Target, the PRD domain of GlcT from Staphylococcus epidermidis: LGEDHVVQAVIESVNIINESGLITDDKNLVVALTDHIIYAYKRLKQHQMITNPFVIETKHLYSNAYNVARKVIDKLNKTLDVHFPEDEIGFIALHIASNSEKLSIH

Starting binder, a nanobody (VHH): EVQLLESGGGEVQPGGSLRLSCAASGFTVSDNFMSWYRQAPGKQREWVSTIDPLGLTKYAESVKGRFTISRDNAKNTLYLQMSSLRAEDTAVYYCAKSKRYSIDIYNLDGFYWGQGTLVTVKP

Predicted complex (target, then binder):
């Protein structure tokens, strides 16, 4: 609802991810996170569930990104005063992993 | 603007093989959730397979072991290799791009769609 809260949430998320050392270029990450956080928050406020079909594989194969994503979700929950489900951790982890240039050849 | 153009459909004998292609423009295939769906006459459009930006793949149970989703990043093209085809695989096959930086395989409004390519499995 509040644009200031969403902007703060995105800034905090990017800071957490950059501090992890997993990302070498955060430009695409910021775009993806901004879009994702906006729509994830909207889904949650509308009581809409989303299923991430890759959450188990992402957690297993990209555990470092998943662990950072958990920290991001914990912060988002505090900043936005919500409780995001584990499926959203999987999506955040995907964005981290896909923007880790050492693991993603484009 | 997002454009998806499927090709490679046709008529095939049971047990046969086909490779479907989806030429994409307006976005990078490897940065997106890309999916194949199919729709048999009189049926709802059903999910077949998805490849995520990391290259992880998932398949509907009905096609596991017979279909392989892949992509060619240099050609910006998505593929579906189909083998051991059966009569029940007869359908129009659609290439789909998730509109967002997530995917919900059950929410069809969340995708950009191609025009489809017909696969017919006949004796």
């Amino acid at each position: 609802l509040g644009e200031d809260h969403v902007v703060q949430a995105v800034i905090e998320s990017v800071n957490i991810i950059n501090e992890s050392g997993l990302i070498t270029d955060d430009k695409n990450l910021v775009v993806a996170l901004t879009d994702h956080i906006i729509y994830a928050y909207k889904r949650l406020k509308q009581h809409q569930m989303i299923t991430n079909p890759f959450v188990i594989e992402t957690k297993h194969l990209y555990s470092n990104a998943y662990n950072v994503a958990r920290k991001v979700i914990d912060k988002l929950n505090k900043t936005l005063d919500v409780h995001f489900p584990e499926d959203e951790i999987g999506f955040i982890a995907l964005h981290i992993a896909s923007n880790s240039e050492k693991l993603s050849i484009h | 603007e997002v454009q998806l153009l499927e090709s490679g459909g046709g008529e095939v004998q049971p047990g046969g093989s086909l490779r479907l292609s989806c030429a994409a423009s307006g976005f990078t295939v490897s940065d997106n959730f890309m999916s194949w769906y199919r729709q048999a006459p009189g049926k709802q459009r059903e999910w077949v397979s998805t490849i995520d930006p990391l290259g992880l793949t998932k398949y509907a149970e009905s096609v596991k072991g017979r279909f392989t989703i892949s992509r060619d990043n240099a050609k910006n093209t998505l593929y579906l290799q189909m083998s051991s085809l059966r009569a029940e695989d007869t359908a129009v096959y659609y290439c789909a791009k998730s509109k967002r930086y997530s995917i919900d395989i059950y929410n069809l409004d969340g995708f950009y769609w191609g025009q489809g390519t017909l696969v017919t499995v006949k004796p």

The site is mostly helical. The binder's Phe33 in CDR1 and several CDR2 residues cover a hydrophobic patch around the target's Phe54, Phe91 and Leu94, while binder Lys58 forms a salt bridge with target Glu57. CDR3 reaches a more polar area that includes the target's Asp35, Tyr39 and His95. Residues are numbered sequentially along each chain, not by an antibody convention. All structures and outcomes here come from computation, and none from experiment. Each design is made from the running best, initially the starting nanobody, and compared with it.

Design 1. Is combining D31K and F33M in CDR1, D52W in CDR2 and S102I in CDR3 bad news for binding?

Result: Yes, predicted binding suffers greatly. Originally, Phe33 lies against the target's Phe54, Phe91 and Leu94, Asp52 against Phe54 and Ser102 against Phe91, while Asp31 has no lasting contact. The mutant cannot be placed reliably. Disturbed hydrophobic packing is plausible, but no single mutation can be blamed.

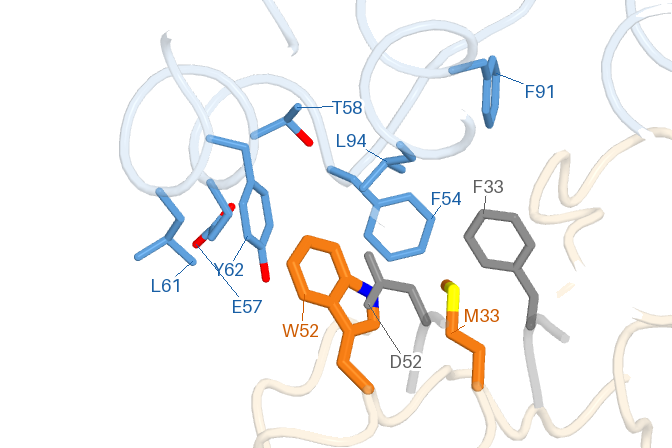
D52W and F33M near target Phe54, Phe91 and Leu94, with old side chains gray, new ones orange and target residues blue. In every panel, a dashed line is a polar contact in that particular model; only those that persist from model to model count as bonds in the text.

Design 2. Up, down or flat: how does S102Y in CDR3 affect binding?

Result: Flat, by prediction. Serine touches only target Phe91, whereas tyrosine also reaches His36, Tyr39, Arg43 and Ile50 and hydrogen-bonds to Arg43. However, the binder's Tyr101, Ile103 and Asp104 give up contacts, which may cancel the gain. The mutation is not kept.

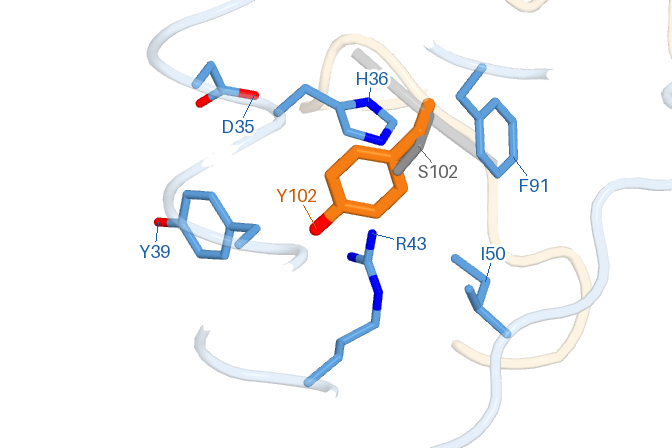
S102Y among target His36, Tyr39, Arg43, Ile50 and Phe91.

Design 3. Does R100H in CDR3 help or hurt?

Result: It hurts predicted binding. Arg100 forms a salt bridge with target Asp35 and both packs against and hydrogen-bonds to Tyr39. The shorter, mostly neutral histidine keeps only the packing, and binder Tyr101 loses its backbone bond to target His95. These polar losses probably explain the drop in this setting.

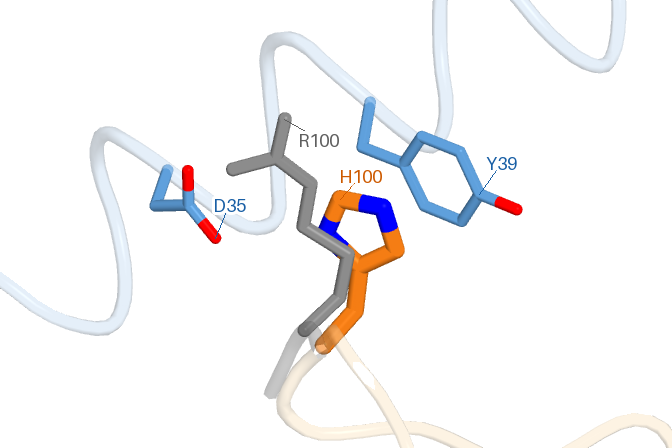
R100H beside target Asp35 and Tyr39.

Design 4. Does a variant with P53L in CDR2 and R100G, Y101S and S102G in CDR3 retain less affinity than the running best?

Result: Yes, it is predicted to retain less. The mutations replace Pro53, which rests on target Leu94, and a stretch that contacts the target's Asp35, Tyr39, Phe91 and His95. The new pose is too uncertain to show which change matters.

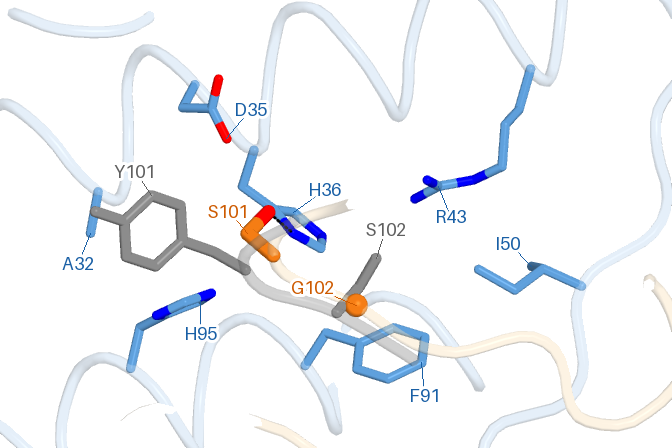
Y101S and S102G near target Asp35, Phe91 and His95.

Design 5. Is Y101G alone bad news for binding?

Result: Yes, computed binding falls sharply. Tyr101 lies against the target's Ala32, Asp35 and His95, and its backbone bonds to His95. No dependable pose emerges with glycine, which removes the ring and may leave this version of CDR3 too flexible.

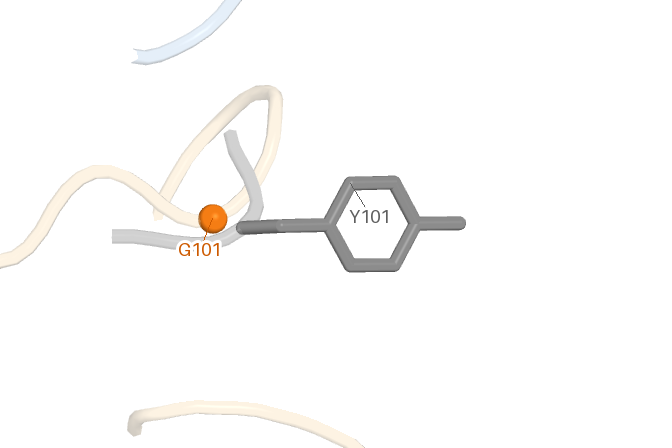
Y101G with the old binder laid onto the new pose and no target residue close enough to draw.

Design 6. Up, down or flat: where does binding go with D52N in CDR2 plus R100H, Y101S and S102A in CDR3?

Result: Flat in the model, so the starting nanobody stays. Asn52 and Ala102 preserve contact with target Phe54 and Phe91, respectively. His100 lacks the salt bridge to target Asp35, while Ser101 trades ring packing for hydrogen bonds to target His36 and His95. Since R100H alone hurts, something among the other mutations appears to compensate.

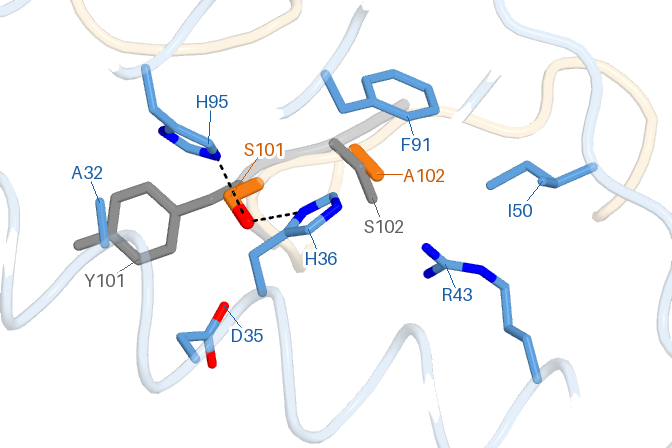
Y101S and S102A near target His36, Phe91 and His95.

Design 7. Does D52N by itself help or hurt?

Result: It helps predicted binding, and this design becomes the running best. Aspartate and asparagine both sit against target Phe54, so the contacts do not explain the gain. One possibility is that a neutral amide costs less to bury beside a hydrophobic patch than a charged carboxylate.

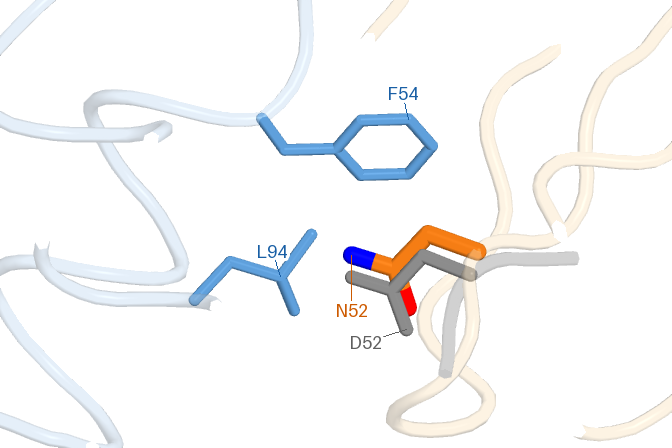
D52N beside target Phe54 and Leu94.

Design 8. Does a variant pairing R100H with S102Y retain less affinity than the running best?

Result: No, it is predicted to hold slightly more, and both mutations are carried forward. His100 replaces the salt bridge to target Asp35 with a hydrogen bond and stays against Tyr39. Tyr102 extends beyond target Phe91 to Tyr39, Ile50 and Arg43, hydrogen-bonding to the last. Neither helps alone in the starting nanobody, so the benefit may depend on their pairing or on Asn52.

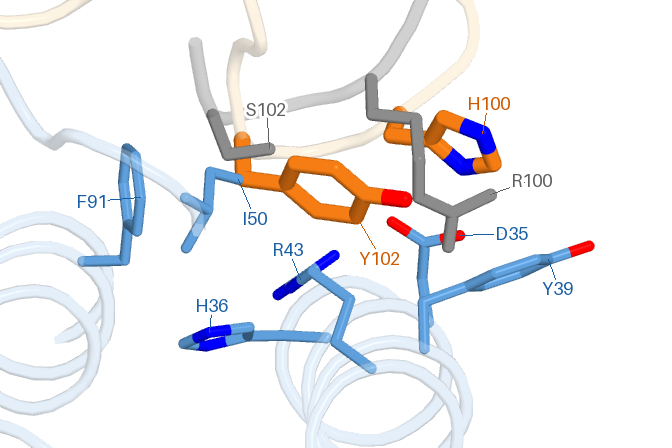
S102Y and R100H with target Asp35, Tyr39, Arg43, Ile50 and Phe91.

Design 9. Is Y101G bad news for binding now that His100 and Tyr102 flank it?

Result: Yes, predicted binding suffers. Here Tyr101 rests on the target's Val31, Ala32 and Asp35, with a backbone bond to Asp35. Glycine instead makes backbone bonds to target His36 and His95. These apparently fail to repay the lost packing, which includes binder Asn52 on target Leu94.

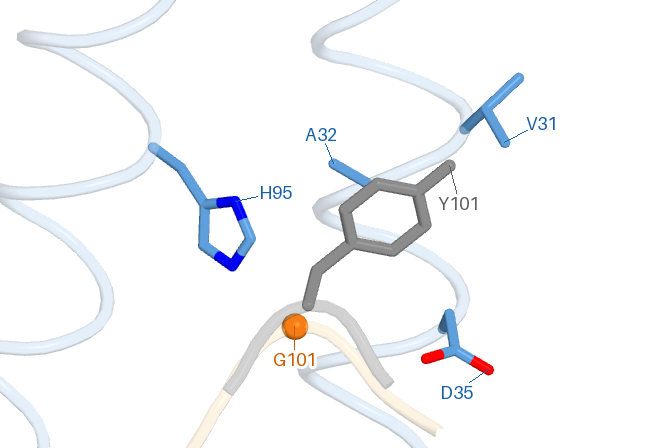
Y101G near target Val31, Ala32, Asp35 and His95.

Design 10. Up, down or flat: how do Y101G and Y106G, both in CDR3, affect binding?

Result: Far down, by prediction. Gly101 again gives up the tyrosine's packing and makes a backbone bond to target His95. Binder position 106 has no stable target contact before or after, so the steeper fall than in design 9 may reflect an indirect effect on loop shape.

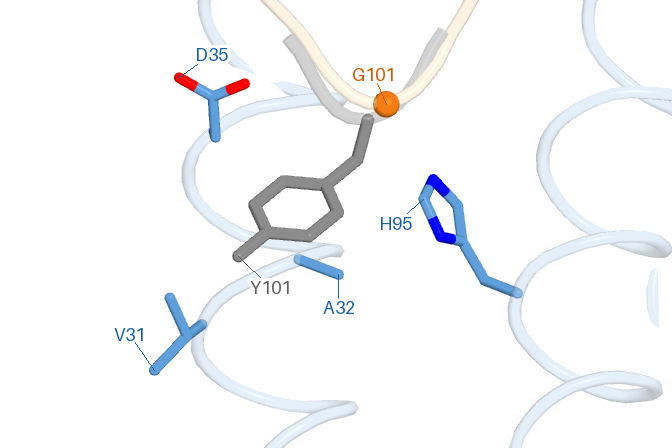
Y101G with target Val31, Ala32, Asp35 and His95.

Design 11. Does N32S in CDR1, together with H100G, Y102G and Y106G in CDR3, help or hurt?

Result: It hurts modelled binding. The side-chain hydrogen bonds to target Asp35 and Arg43 disappear, leaving Gly100 just grazing target Tyr39 and Gly102 grazing Phe91. Binder positions 32 and 106 stay off the interface. The missing rings at 100 and 102 are a likely cause, though neither is tested alone.

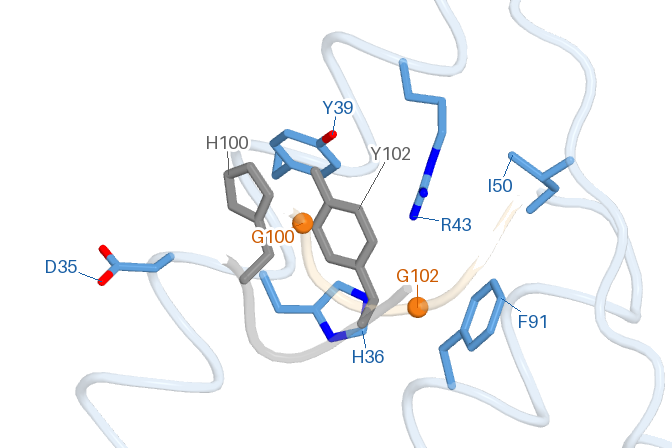
Y102G and H100G near target Asp35, Tyr39, Arg43 and Phe91.

Design 12. Does a variant with L56A in CDR2 and Y101G in CDR3 retain less affinity than the running best?

Result: Yes, its expected affinity is lower. Ala56 still meets target Phe54, as leucine does, but Gly101 only brushes the target, and Tyr102 loses its hold on target Arg43. The outcome resembles design 9, so Y101G may be enough to account for it.

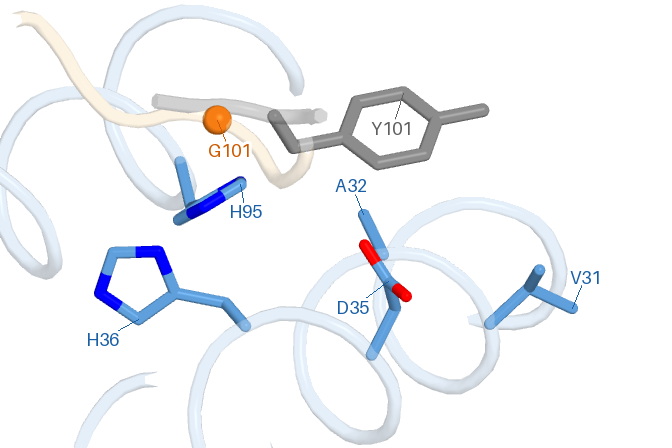
Y101G near target Ala32, Asp35, His36 and His95.

Design 13. Is combining P53L and L56A in CDR2 with Y101G and Y106G in CDR3 bad news for binding?

Result: No, predicted binding rises slightly, and all four mutations join the running best. Where binder Pro53 touches target Leu94, Leu53 reaches His95 and Ser98, with a backbone bond to Ser98. Gly101 bonds through its backbone to target His36 and His95, Ala56 stays on target Phe54, and Gly106 makes no lasting contact. The binder's Ser30 and Asp31 also engage target Lys102, although binder Tyr102 loses its bond to target Arg43.

The other three mutations appear in unfavorable designs made from the same running best, which suggests that Leu53 allows a fit that accommodates them. P53L is never tested alone, however, so the credit belongs to the combination.

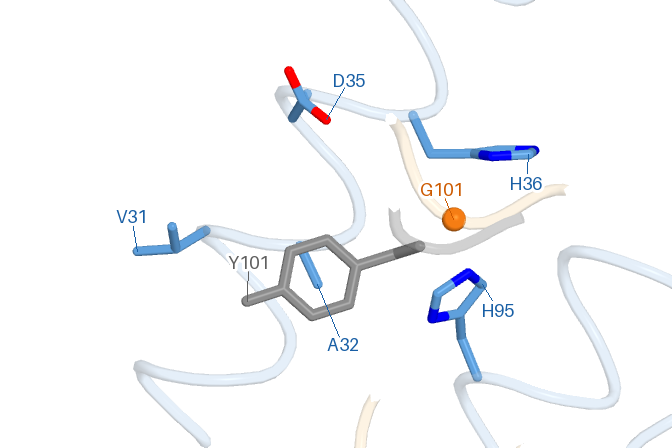
Y101G beside target Val31, Ala32, Asp35, His36 and His95.

Design 14. Up, down or flat: how does L53Y in CDR2 affect binding?

Result: Down in the model. Tyrosine keeps leucine's packing on target His95 and Ser98 and adds Leu94, but the backbone bond to Ser98 goes, as do those from binder Gly101 to target His36 and His95. The bulkier ring may push the backbone out of position.

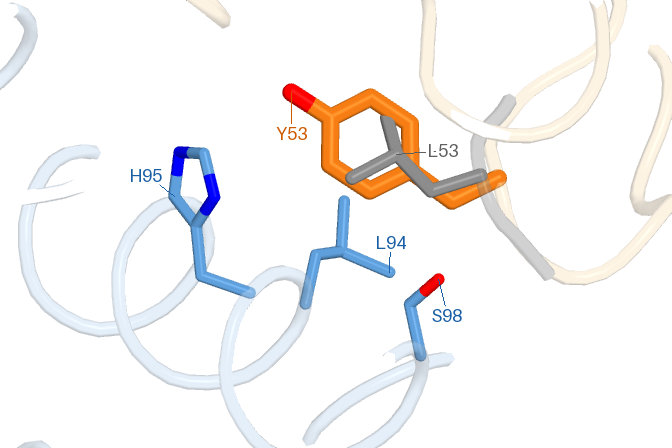
L53Y against target Leu94, His95 and Ser98.

Design 15. Does T57M in CDR2 help or hurt?

Result: Neither, as predicted binding is about the same, and the mutation is not kept. Both threonine and methionine only skim target Phe54, and contacts elsewhere are both gained and lost. This side chain seems peripheral to the interface.

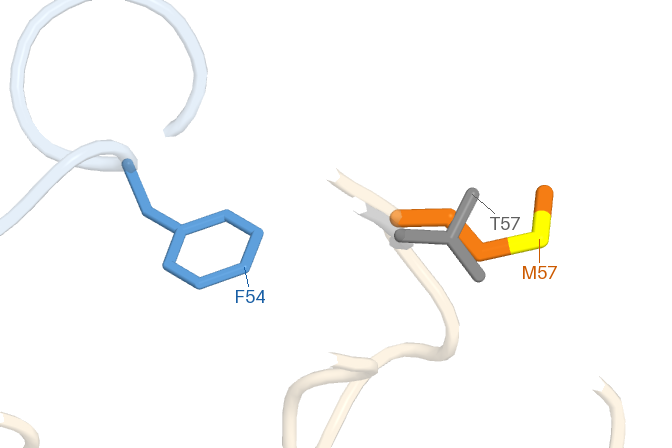
T57M near target Phe54.

Design 16. Does a variant with D31N in CDR1, N52W and L54W in CDR2 and H100I in CDR3 retain less affinity than the running best?

Result: Yes, it is predicted to retain far less. Beforehand, Asp31 pairs with target Lys102, Asn52 meets target Phe54, Leu54 nestles among target Tyr62, Leu94, Ala97 and Ser98, and His100 bonds to target Asp35. The tryptophans may overcrowd CDR2, but without a trustworthy pose the cause stays open.

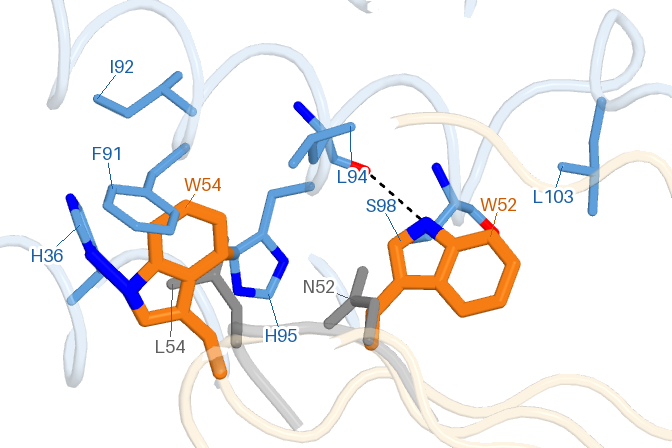
L54W and N52W near target Phe91, Leu94, His95 and Ser98, with the old binder laid onto the new pose.

Design 17. Is G110N in CDR3 bad news for binding?

Result: No, it is good news: predicted binding rises, and Asn110 is carried forward. Neither residue holds a contact with the target, so the interface offers no direct explanation. Replacing a flexible glycine might steady the loop.

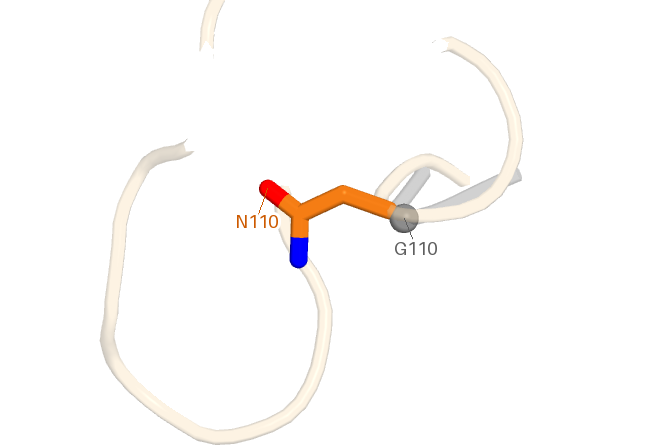
G110N, with no target residue close enough to draw.

Design 18. Up, down or flat: what does G101S in CDR3 do to binding?

Result: Far down, by prediction. Glycine bonds through its backbone to target His36 and His95, while serine engages those residues plus Ala32 and Asp35. Yet binder Leu53 loses its packing on target His95 and Ser98, and His100 its packing on Asp35. In this setting, even a small side chain may shift the wider fit.

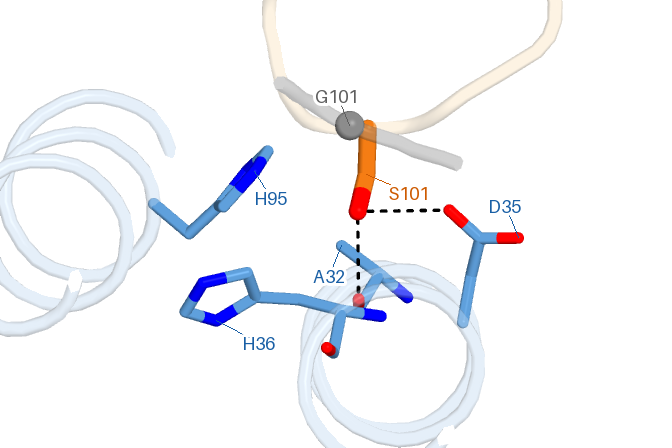
G101S among target Ala32, Asp35, His36 and His95.

Design 19. Does H100I in CDR3 help or hurt?

Result: It hurts predicted binding badly. Isoleucine still lies against target Tyr39 but loses histidine's hydrogen bond to Asp35 and backbone bond to His36. The binder's Leu53 and Gly101 also lose contacts with target His95. A nonpolar, branched side chain seems poorly suited to a spot beside an aspartate.

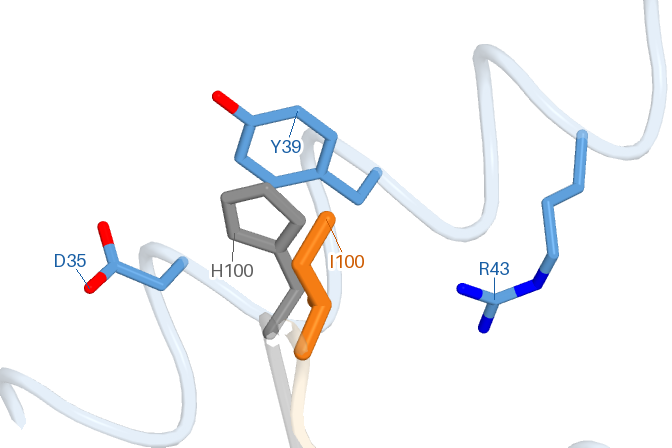
H100I near target Asp35, Tyr39 and Arg43.

The overall best is design 17, which carries D52N, P53L, L56A, R100H, Y101G, S102Y, Y106G and G110N. It is predicted to bind far better than the starting nanobody, and its interface is modelled with confidence.

Its sequence: EVQLLESGGGEVQPGGSLRLSCAASGFTVSDNFMSWYRQAPGKQREWVSTINLLGATKYAESVKGRFTISRDNAKNTLYLQMSSLRAEDTAVYYCAKSKHGYIDIGNLDNFYWGQGTLVTVKP

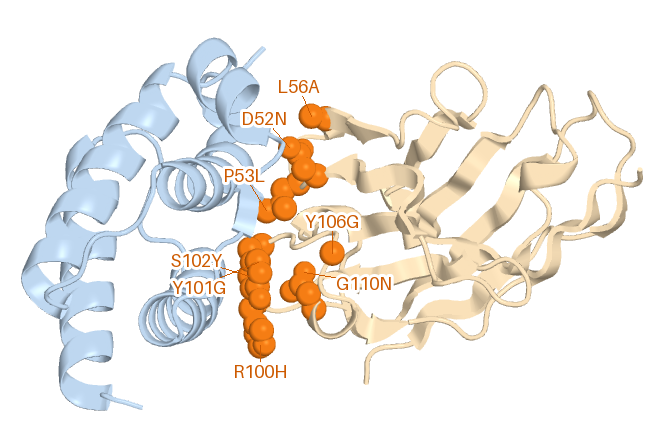
The final complex, with the target pale blue, the binder pale orange and side chains that differ from the start as orange spheres.

The predictions favor a binder that covers the target's hydrophobic patch around Phe54, Phe91 and Leu94. In the best design, the binder's aromatic Phe33 and aliphatic Leu54 and Ile103 do this, with small Thr50 and Ala56 alongside and Lys58 pairing with target Glu57. Neutral asparagine is preferred to aspartate at binder position 52, and leucine to tyrosine at 53, facing target His95 and Ser98.

In CDR3, they favor a side chain at 100 that can bond to target Asp35 while resting on Tyr39. Histidine does so when paired with Tyr102, whose ring spans target Arg43, Ile50 and Phe91. Position 101 depends on context: tyrosine beats glycine in the earlier designs, but with Leu53, Ala56 and Gly106 present, glycine lays its backbone against target His36 and His95 and far outperforms serine. Away from the interface, asparagine is preferred to glycine at 110.

The predictions argue against isoleucine at 100, against stripping 100 and 102 to glycine and, less certainly, against tryptophan at 52 or 54, though the last two patterns are seen only alongside other mutations. They also caution against adding local contacts at the expense of the way CDR2 and CDR3 sit together on the target.